# Designing a nanobody against ribosome-binding factor A

The target is ribosome-binding factor A from Legionellales.

Target sequence: MSSSSKRVRRMADLIQREVSLILRQHVVDPRLQQLVITLVEMSPDLKSARILFTVPDAEMVDDVMQALTKASGFMRSQMAKTAELRYVPKLFFQYDAQLLQAERLSNLIDQVAPSAEQ

Starting nanobody, numbered sequentially like the target: QVQLQESGGGLVQAGGSLRLSCAASGTILSLSYAGWYRQAPGKEREFVATIFISGSAYYADSVKGRFTISRDNAKNTVYLQMNSLKPEDTAVYYCAVALFLNLDDPGSYEYWGQGTQVTVSS

A model of the two together, with the target as the first chain:
Amino acid sequence: MSSSSKRVRRMADLIQREVSLILRQHVVDPRLQQLVITLVEMSPDLKSARILFTVPDAEMVDDVMQALTKASGFMRSQMAKTAELRYVPKLFFQYDAQLLQAERLSNLIDQVAPSAEQ
Amino acid sequence: QVQLQESGGGLVQAGGSLRLSCAASGTILSLSYAGWYRQAPGKEREFVATIFISGSAYYADSVKGRFTISRDNAKNTVYLQMNSLKPEDTAVYYCAVALFLNLDDPGSYEYWGQGTQVTVSS
């Protein structure tokens, strides 16, 4: 793994931890209390982050997105204060439906499943 | 790569109906917010309707009761049924899709179609 890839991975992990903390400990909106971040993908220049999340019931997704919209300024303010970030990247939230999770797993298995050991 | 293709526009007399279609590829519309916007010559693009991931719909006041947004998940297509059309509905209609919520610009859409012309004659 290259030095740039390790830095991107470390930043993604940091974003996941900081956003999860803010949502669980600093945002009081009950619609956000069951949100679980499943994956963070950072851009190579570290200026944007795509944050994939799940909720227990797909019917909650629209309410959760509305709650995130209302909390957006607060979340950015908290990230600016509590993270090792020199600046807060652009944050893009996307619902991570089970179909999308299954496709990522299928693609990963295809990439790492060589037939050489037989 | 997400691609959106609108169709169904045209010329219609006042009081008539049209149904616009927006076929999507490269994304799953049932996991996205989709909407219709319109822009008349010399005016800013304006909101018409949105269908949420749950299937709930929201409309601009100017079209409420006359327009209906719907989604066919099997065809990965969003529709706008426009009834009781008025000359003021004349515009280019754009389909828009948002896969994610942009916290820096909530309510923005990152994918847009090329537009389809709707002309309502009196």

All structures here are computed models, and the binding outcomes are predictions drawn from them, not measurements.

## 1. F100->T

Binder F100, in CDR3, has no assignable contacts because the starting design cannot be docked reliably. The F100->T variant's predicted grip on the target is far tighter, and it becomes the incumbent. T100 rests against target R50, F92 and Q94. A compact, β-branched residue probably suits this strand surface better than a bulky ring.

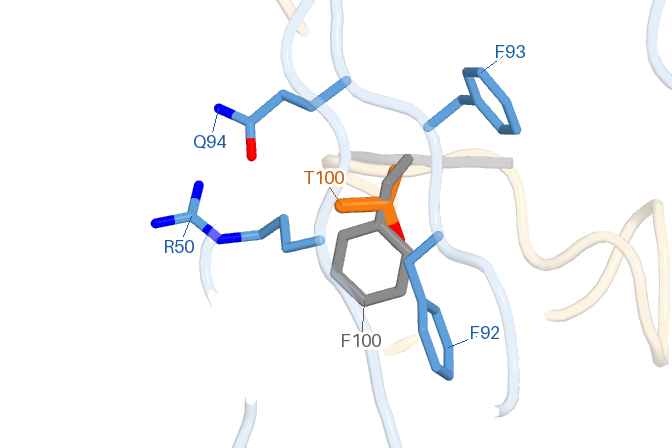
F100->T beside target R50, F92, F93 and Q94, with the old side chain gray, the new orange and the target blue. The close-ups each come from a single predicted structure, whose polar contacts are dashed; the text goes by what most predictions agree on, which may be fewer bonds.

## 2. I53->F

Binder I53, in CDR2, hydrogen-bonds to target D62 through its backbone. If I53->F is applied, predicted binding falls sharply. No reliable pose remains. Phenylalanine could offer the same backbone bond, so the contacts do not explain the loss.

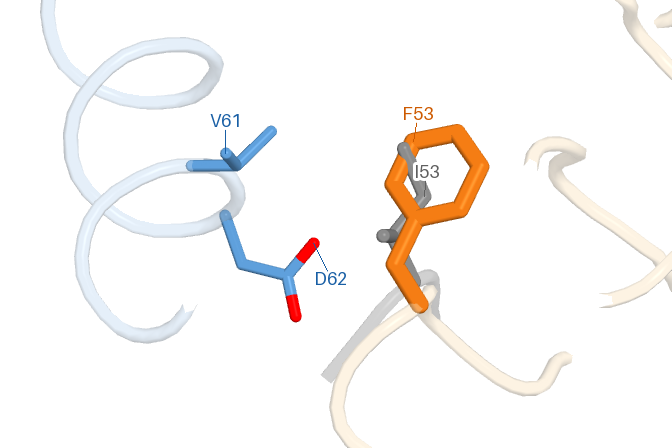
I53->F overlaid on the incumbent's pose, near target V61 and D62.

## 3. Y33->L/S54->D/L103->P/P106->S

Binder Y33 and S54 hydrogen-bond to target D62, and Y33 also touches M65. Binder L103 lies against target L68, S72, L91 and F93, pairing backbones with L91, while binder P106 meets target T69.

These mutations are expected to weaken the complex greatly. The placement becomes uncertain. Proline lacks the amide hydrogen used in strand pairing, and an aspartate may repel target D62, but neither effect is isolated.

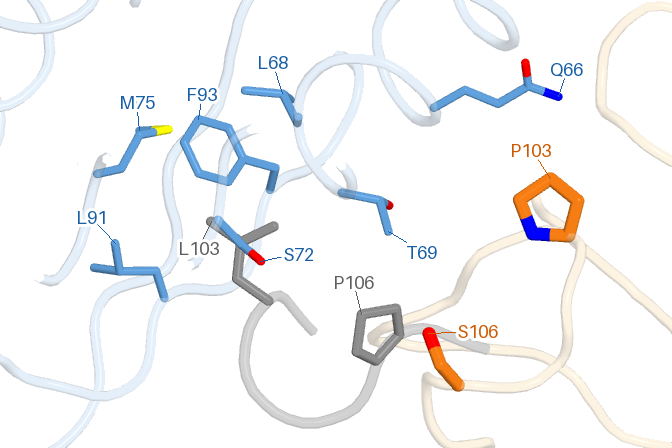
L103->P/P106->S overlaid on the incumbent's pose, near target L68, T69, S72 and L91.

## 4. F52->Y/I53->L/S54->G/P106->G

Binder F52, I53 and S54 all engage target D62, and binder P106 touches target T69. The predicted result is a large loss relative to the incumbent. The variant has no dependable pose. Two new glycines might loosen the loops, although any of the four mutations could be responsible.

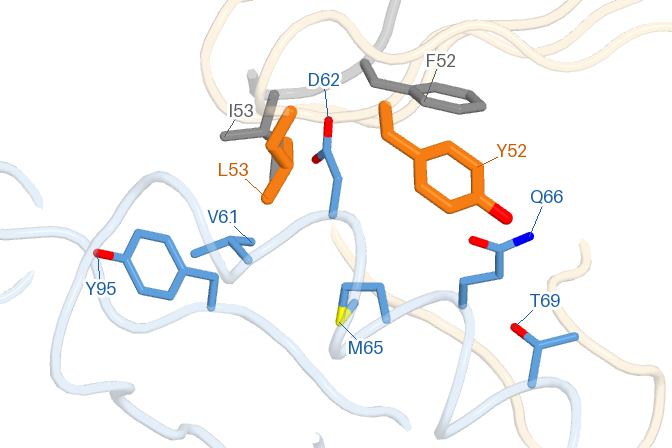
F52->Y/I53->L near target V61, D62, M65 and Y95.

## 5. L31->I/I53->S/L99->A/D104->Y

Binder L31, in CDR1, contacts target Y95, A97, L99 and L100. Binder I53 bonds to target D62, binder L99 grazes target F93 and Q94, and binder D104 forms a salt bridge with target R76.

According to the prediction, the set makes the binder far worse at holding the target. Docking is no longer reliable. Tyrosine cannot sustain the salt bridge, one plausible cost among several.

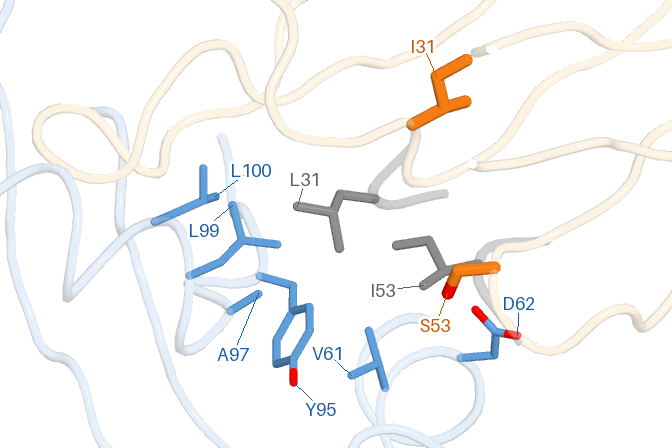
L31->I/I53->S overlaid on the incumbent's pose, near target D62, Y95 and L100.

## 6. Y33->F/F52->Y/L101->Y/N102->R

Binder Y33 touches target M65 and, like binder F52, engages target D62. Binder L101 packs against target M65 and L68 and pairs backbones with F93, while binder N102 rests on target F92.

Grafting these mutations onto the incumbent greatly loosens its predicted grip. No clear pose emerges. Crowding at binder position 101 or removal of the Y33 hydroxyl may contribute.

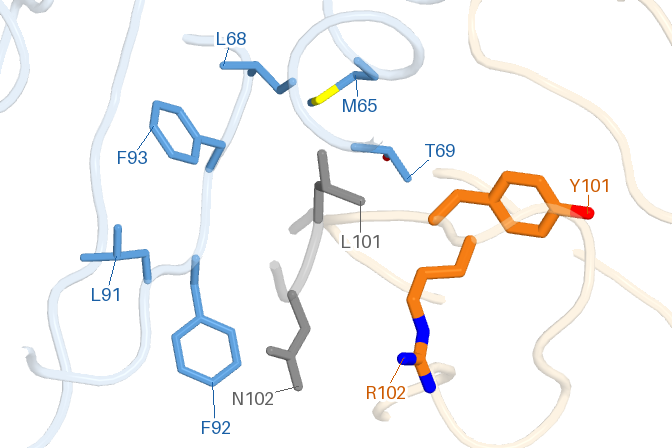
L101->Y/N102->R overlaid on the incumbent's pose, near target M65, L68, F92 and F93.

## 7. L103->F

Binder L103 sits between the target's helix (L68, S72) and strand (L91, F93). The L103->F variant's modelled grip is far looser, and its placement is uncertain. Since the side chain remains hydrophobic, the likely problem is shape: a rigid ring may not fit where leucine does.

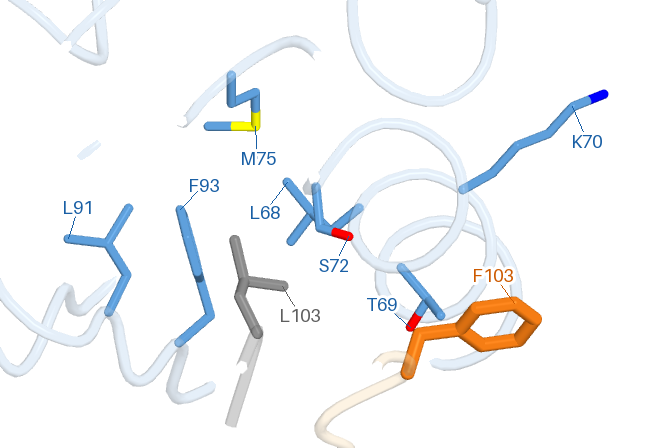
L103->F overlaid on the incumbent's pose, among target L68, S72, M75, L91 and F93.

## 8. L31->I/Y33->I/N102->S/P106->A

Binder L31 covers the target patch from Y95 to L100, and binder Y33 meets target D62 and M65. Binder N102 and P106 touch target F92 and T69, respectively.

With these mutations, binding is predicted to drop steeply. No trustworthy pose is found. Three side chains shrink, which may thin the packing, but their effects cannot be separated.

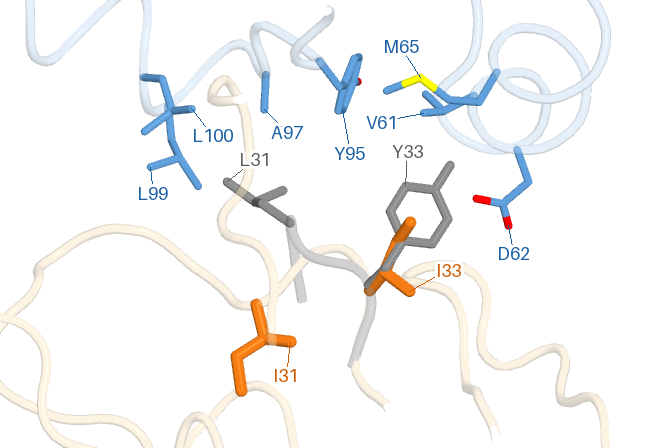
L31->I/Y33->I overlaid on the incumbent's pose, near target D62, M65, Y95 and L100.

## 9. L101->R

Binder L101 contacts target M65 and L68 while its backbone pairs with F93. L101->R is expected to weaken the complex severely. The variant cannot be placed with confidence. A long, charged side chain probably suits this nonpolar site poorly, and the earlier tyrosine is also larger and more polar than leucine.

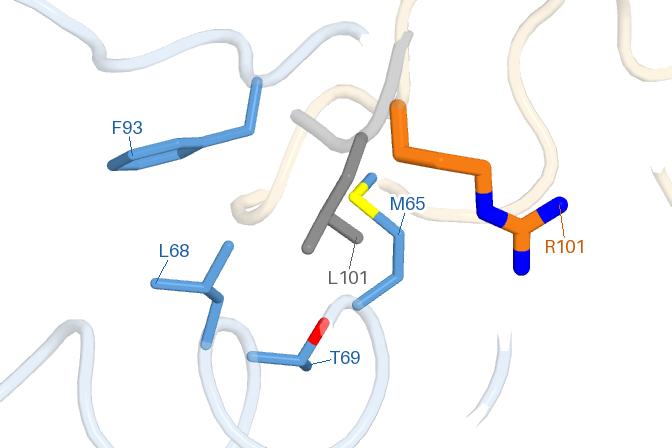
L101->R near target M65, L68, T69 and F93.

## 10. I53->L

Binder I53 supplies a backbone hydrogen bond to target D62. For I53->L, the computed result is a large loss against the incumbent. The pose becomes unreliable, which the contacts do not explain for so conservative a mutation.

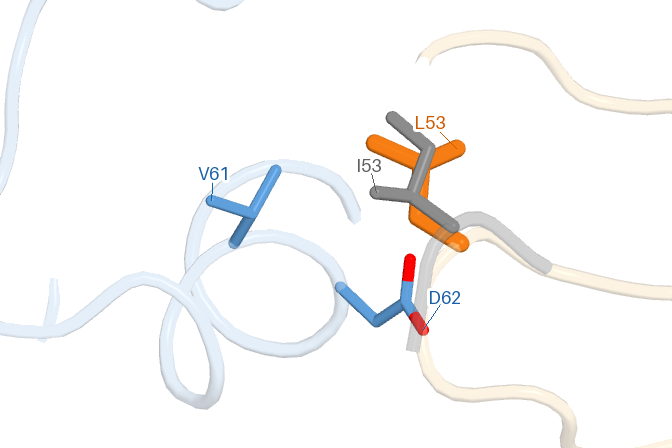
I53->L near target V61 and D62.

## 11. L31->M

Binder L31 lies on target Y95, A97, L99 and L100. The prediction is that L31->M makes the binder far worse at holding the target. No well-defined pose survives. Both isoleucine variants also lose their pose, so this incumbent may depend on leucine's particular shape here.

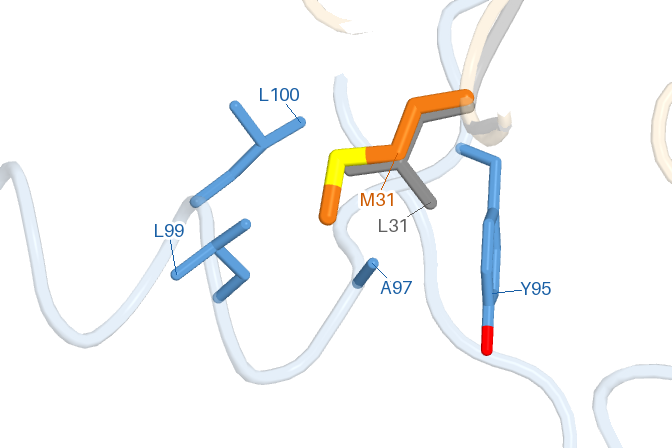
L31->M near target Y95, A97, L99 and L100.

## 12. S54->H

Binder S54 hydrogen-bonds to target D62 through both backbone and side chain. Introducing S54->H improves the predicted grip, and the variant becomes the incumbent.

H54 keeps the backbone bond and reaches target A58 and E59. Binder F52 gains target M65, and binder I53 gains target V61 and Y95. Meanwhile, binder L31 leaves target Y95 and A97, and binder Y33 loses its bond to target D62. The gain may reflect CDR2 settling more closely against the helix, rather than histidine's own contacts.

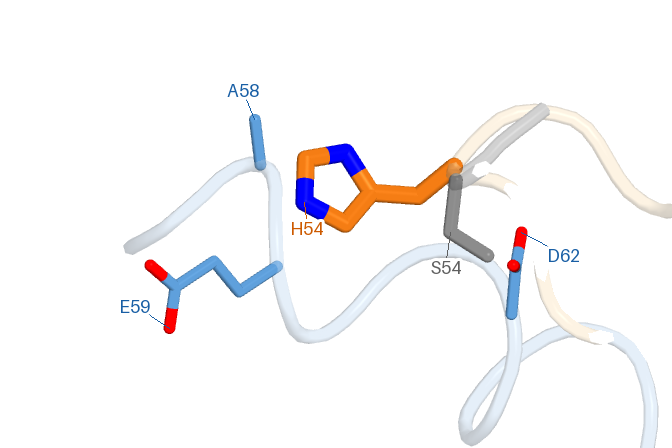
S54->H beside target A58, E59 and D62.

## 13. I53->L/H54->G/T100->R/P106->A

Binder I53 touches target V61, M65 and Y95, and binder H54 touches target A58 and E59. Binder T100 rests on target F92 and Q94, and binder P106 on target T69.

This variant's predicted grip is far looser. The backbone bonds to target D62 persist, but L53 loses target M65, G54 loses A58 and E59, and A106 loses T69. Binder L31, L101 and L103 also shed contacts. Binder R100 comes close to target R50, so charge repulsion is a plausible contributor.

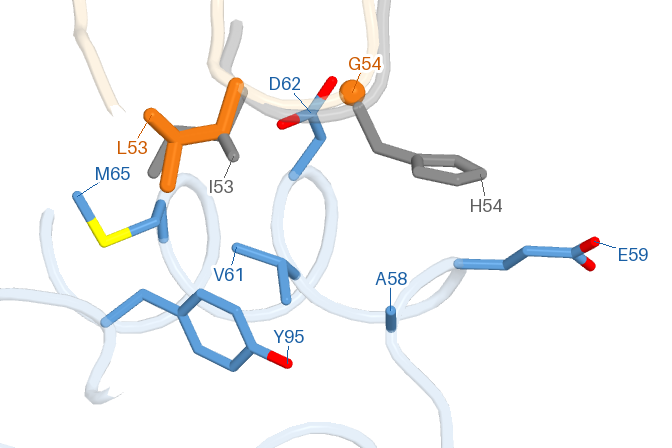
I53->L/H54->G near target A58, E59, V61, D62, M65 and Y95.

## 14. S30->I/S32->L/I53->M/S108->R

Binder S30, S32 and S108 make no stable target contact, whereas binder I53 touches target V61, D62, M65 and Y95. With these mutations applied, predicted binding rises, giving a new incumbent.

I30 reaches target L100, which binder L31 releases, and L32 takes up target M65, which binder position 53 gives up. R108 has no steady partner, and binder Y58 stops packing against target Q66. Added hydrophobic coverage by CDR1 is a reasonable explanation, though no mutation is tested alone.

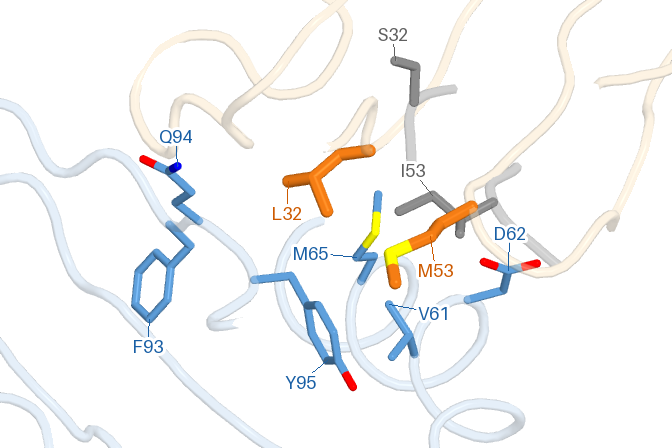
S32->L/I53->M near target V61, D62, M65 and Y95.

## 15. I30->P/F52->V/G55->K/L99->I

Binder I30 touches target L100, and binder F52 touches target D62 and M65. Binder G55 bonds to target D62 through its backbone, and binder L99 skims target F93 and Q94.

The set is expected to weaken the complex. V52 and I99 keep their predecessors' contacts, but P30 only brushes target Y95 and A97, and K55 loses the bond to D62 despite its complementary charge. Glycine may permit a turn that lysine disfavors. New contacts from binder L29 and H54 apparently do not compensate.

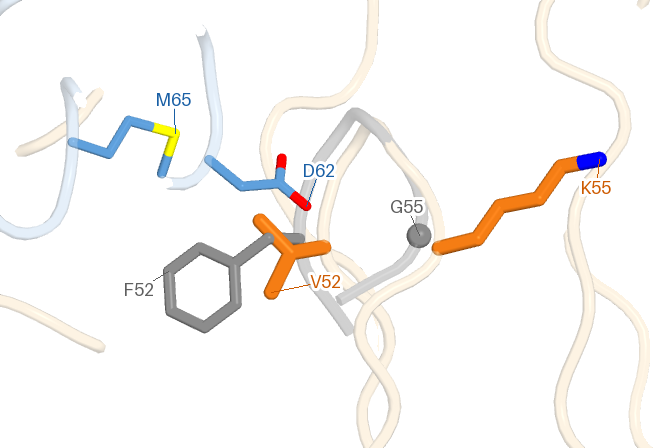
F52->V/G55->K beside target D62 and M65.

## 16. F52->L/M53->F/H54->G/S56->T

Binder F52 contacts target D62 and M65, binder M53 contacts target V61 and Y95, and binder H54 contacts target A58 and E59. Binder positions 53, 54 and 56 all hydrogen-bond to target D62.

The predicted result is a gain, and this variant becomes the incumbent. The bonds to D62 persist, and F53 lies on target V61 and Y95. L52 and G54 make fewer contacts, while binder I28 newly reaches target L99 and E103, perhaps indicating better overall seating. Phenylalanine at 53 costs heavily in round 2, so its effect seems to depend on its neighbors.

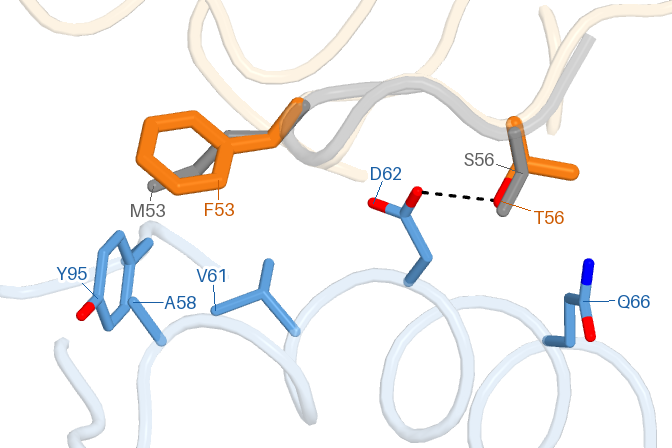
M53->F/S56->T near target V61, D62, Q66 and Y95.

## 17. N102->L

Binder N102 rests on target F92. According to the prediction, N102->L leaves the binder about as good at holding the target, and the incumbent stays. L102 still touches target F92, which binder R108 now also reaches, while binder L101 loses target M65. Extra hydrophobicity here appears to bring no net benefit.

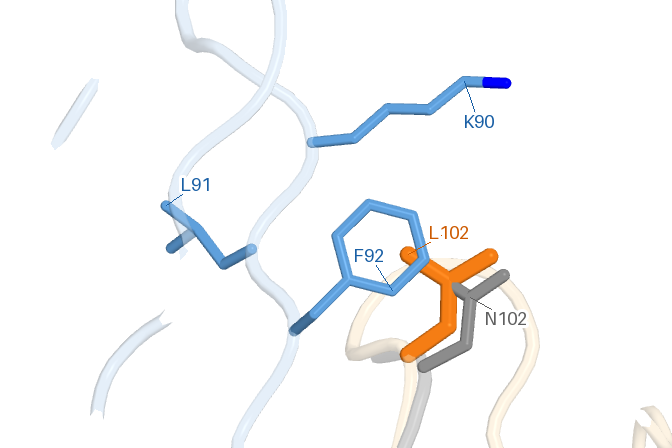
N102->L beside target K90, L91 and F92.

## 18. I30->S/L52->F/F53->L/Y58->F

Binder I30 covers target A97 and L100, binder L52 touches target D62, and binder F53 meets target V61, D62 and Y95. Binder Y58 hydrogen-bonds to target Q66.

Grafting this set onto the incumbent loosens its modelled grip. L53 retains the same partners, F52 adds target M65, and binder L29 gains target Q94 and L100. However, S30 makes only glancing contact, F58 lacks the hydroxyl for target Q66, and binder D104 packs less against target R76. These losses probably outweigh the gains.

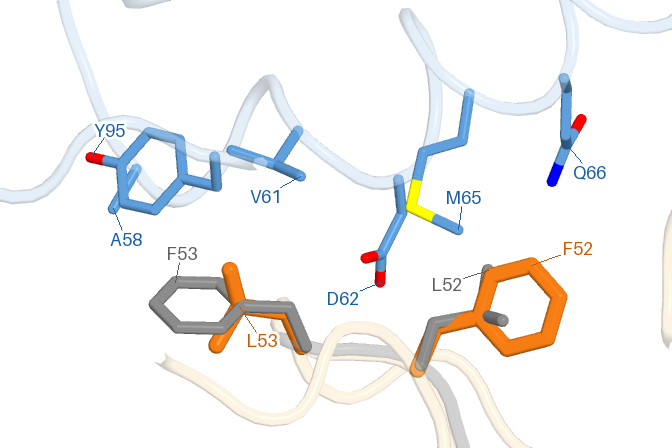
L52->F/F53->L near target V61, D62, M65 and Y95.

## 19. I28->T/L52->Y/T100->G/N102->P

Binder I28 touches target L99 and E103, and binder L52 touches target D62. Binder T100 and N102 lie on target F92, with T100 also meeting Q94.

The variant's predicted grip is looser. T28 trades its packing for a backbone bond to target R104, and Y52 adds target M65. P102 keeps target F92, but G100 hardly reaches the strand. Binder L103 loses target L68, and binder D104 loses its salt bridge to target R76. Glycine and proline both disfavor strands and may distort CDR3.

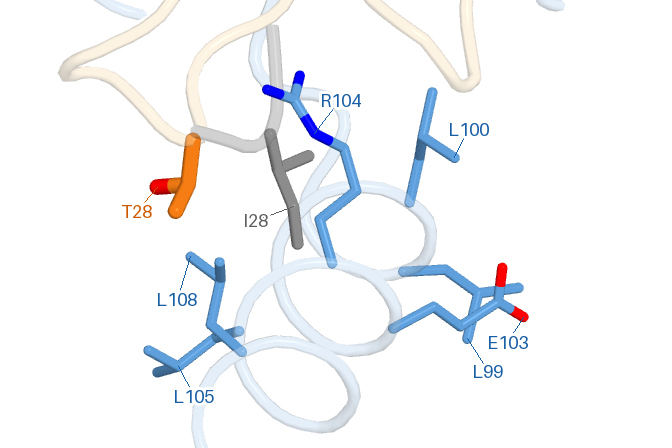
I28->T near target L99, L100, E103 and R104.

## What the target favors

The best design comes from round 16 and is predicted to bind far better than the start, with a confidently modelled interface. It carries S30->I/S32->L/F52->L/I53->F/S54->G/S56->T/F100->T/S108->R.

Final sequence: QVQLQESGGGLVQAGGSLRLSCAASGTILILLYAGWYRQAPGKEREFVATILFGGTAYYADSVKGRFTISRDNAKNTVYLQMNSLKPEDTAVYYCAVALTLNLDDPGRYEYWGQGTQVTVSS

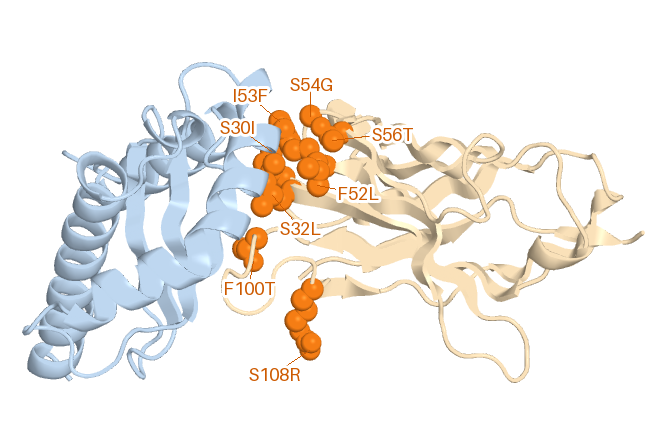
The final complex, with the target pale blue, the binder pale orange and the mutated side chains as orange spheres.

The predictions favor a CDR3 that pairs backbones with target L91 and F93. Threonine suits binder position 100, leucines at 101 and 103 fill the nonpolar space between helix and strand, and aspartate at 104 meets target R76. Binder position 102 accepts asparagine or leucine.

In CDR2, the favored arrangement directs the backbone of binder positions 53 to 56 at target D62, with glycine at 55 and a hydroxyl at 56. A hydrophobic residue at 53 covers target V61 and Y95, and tyrosine at 58 bonds to target Q66. In CDR1, hydrophobic residues at 28, 30, 32 and 33 cover target M65 and the patch from A97 to E103, although this evidence comes from combined mutations.

The predictions most clearly disfavor phenylalanine at binder positions 100 and 103 and arginine at 101. Less directly, they argue against positive charge near target R50, and against glycine or proline in the paired stretch of CDR3.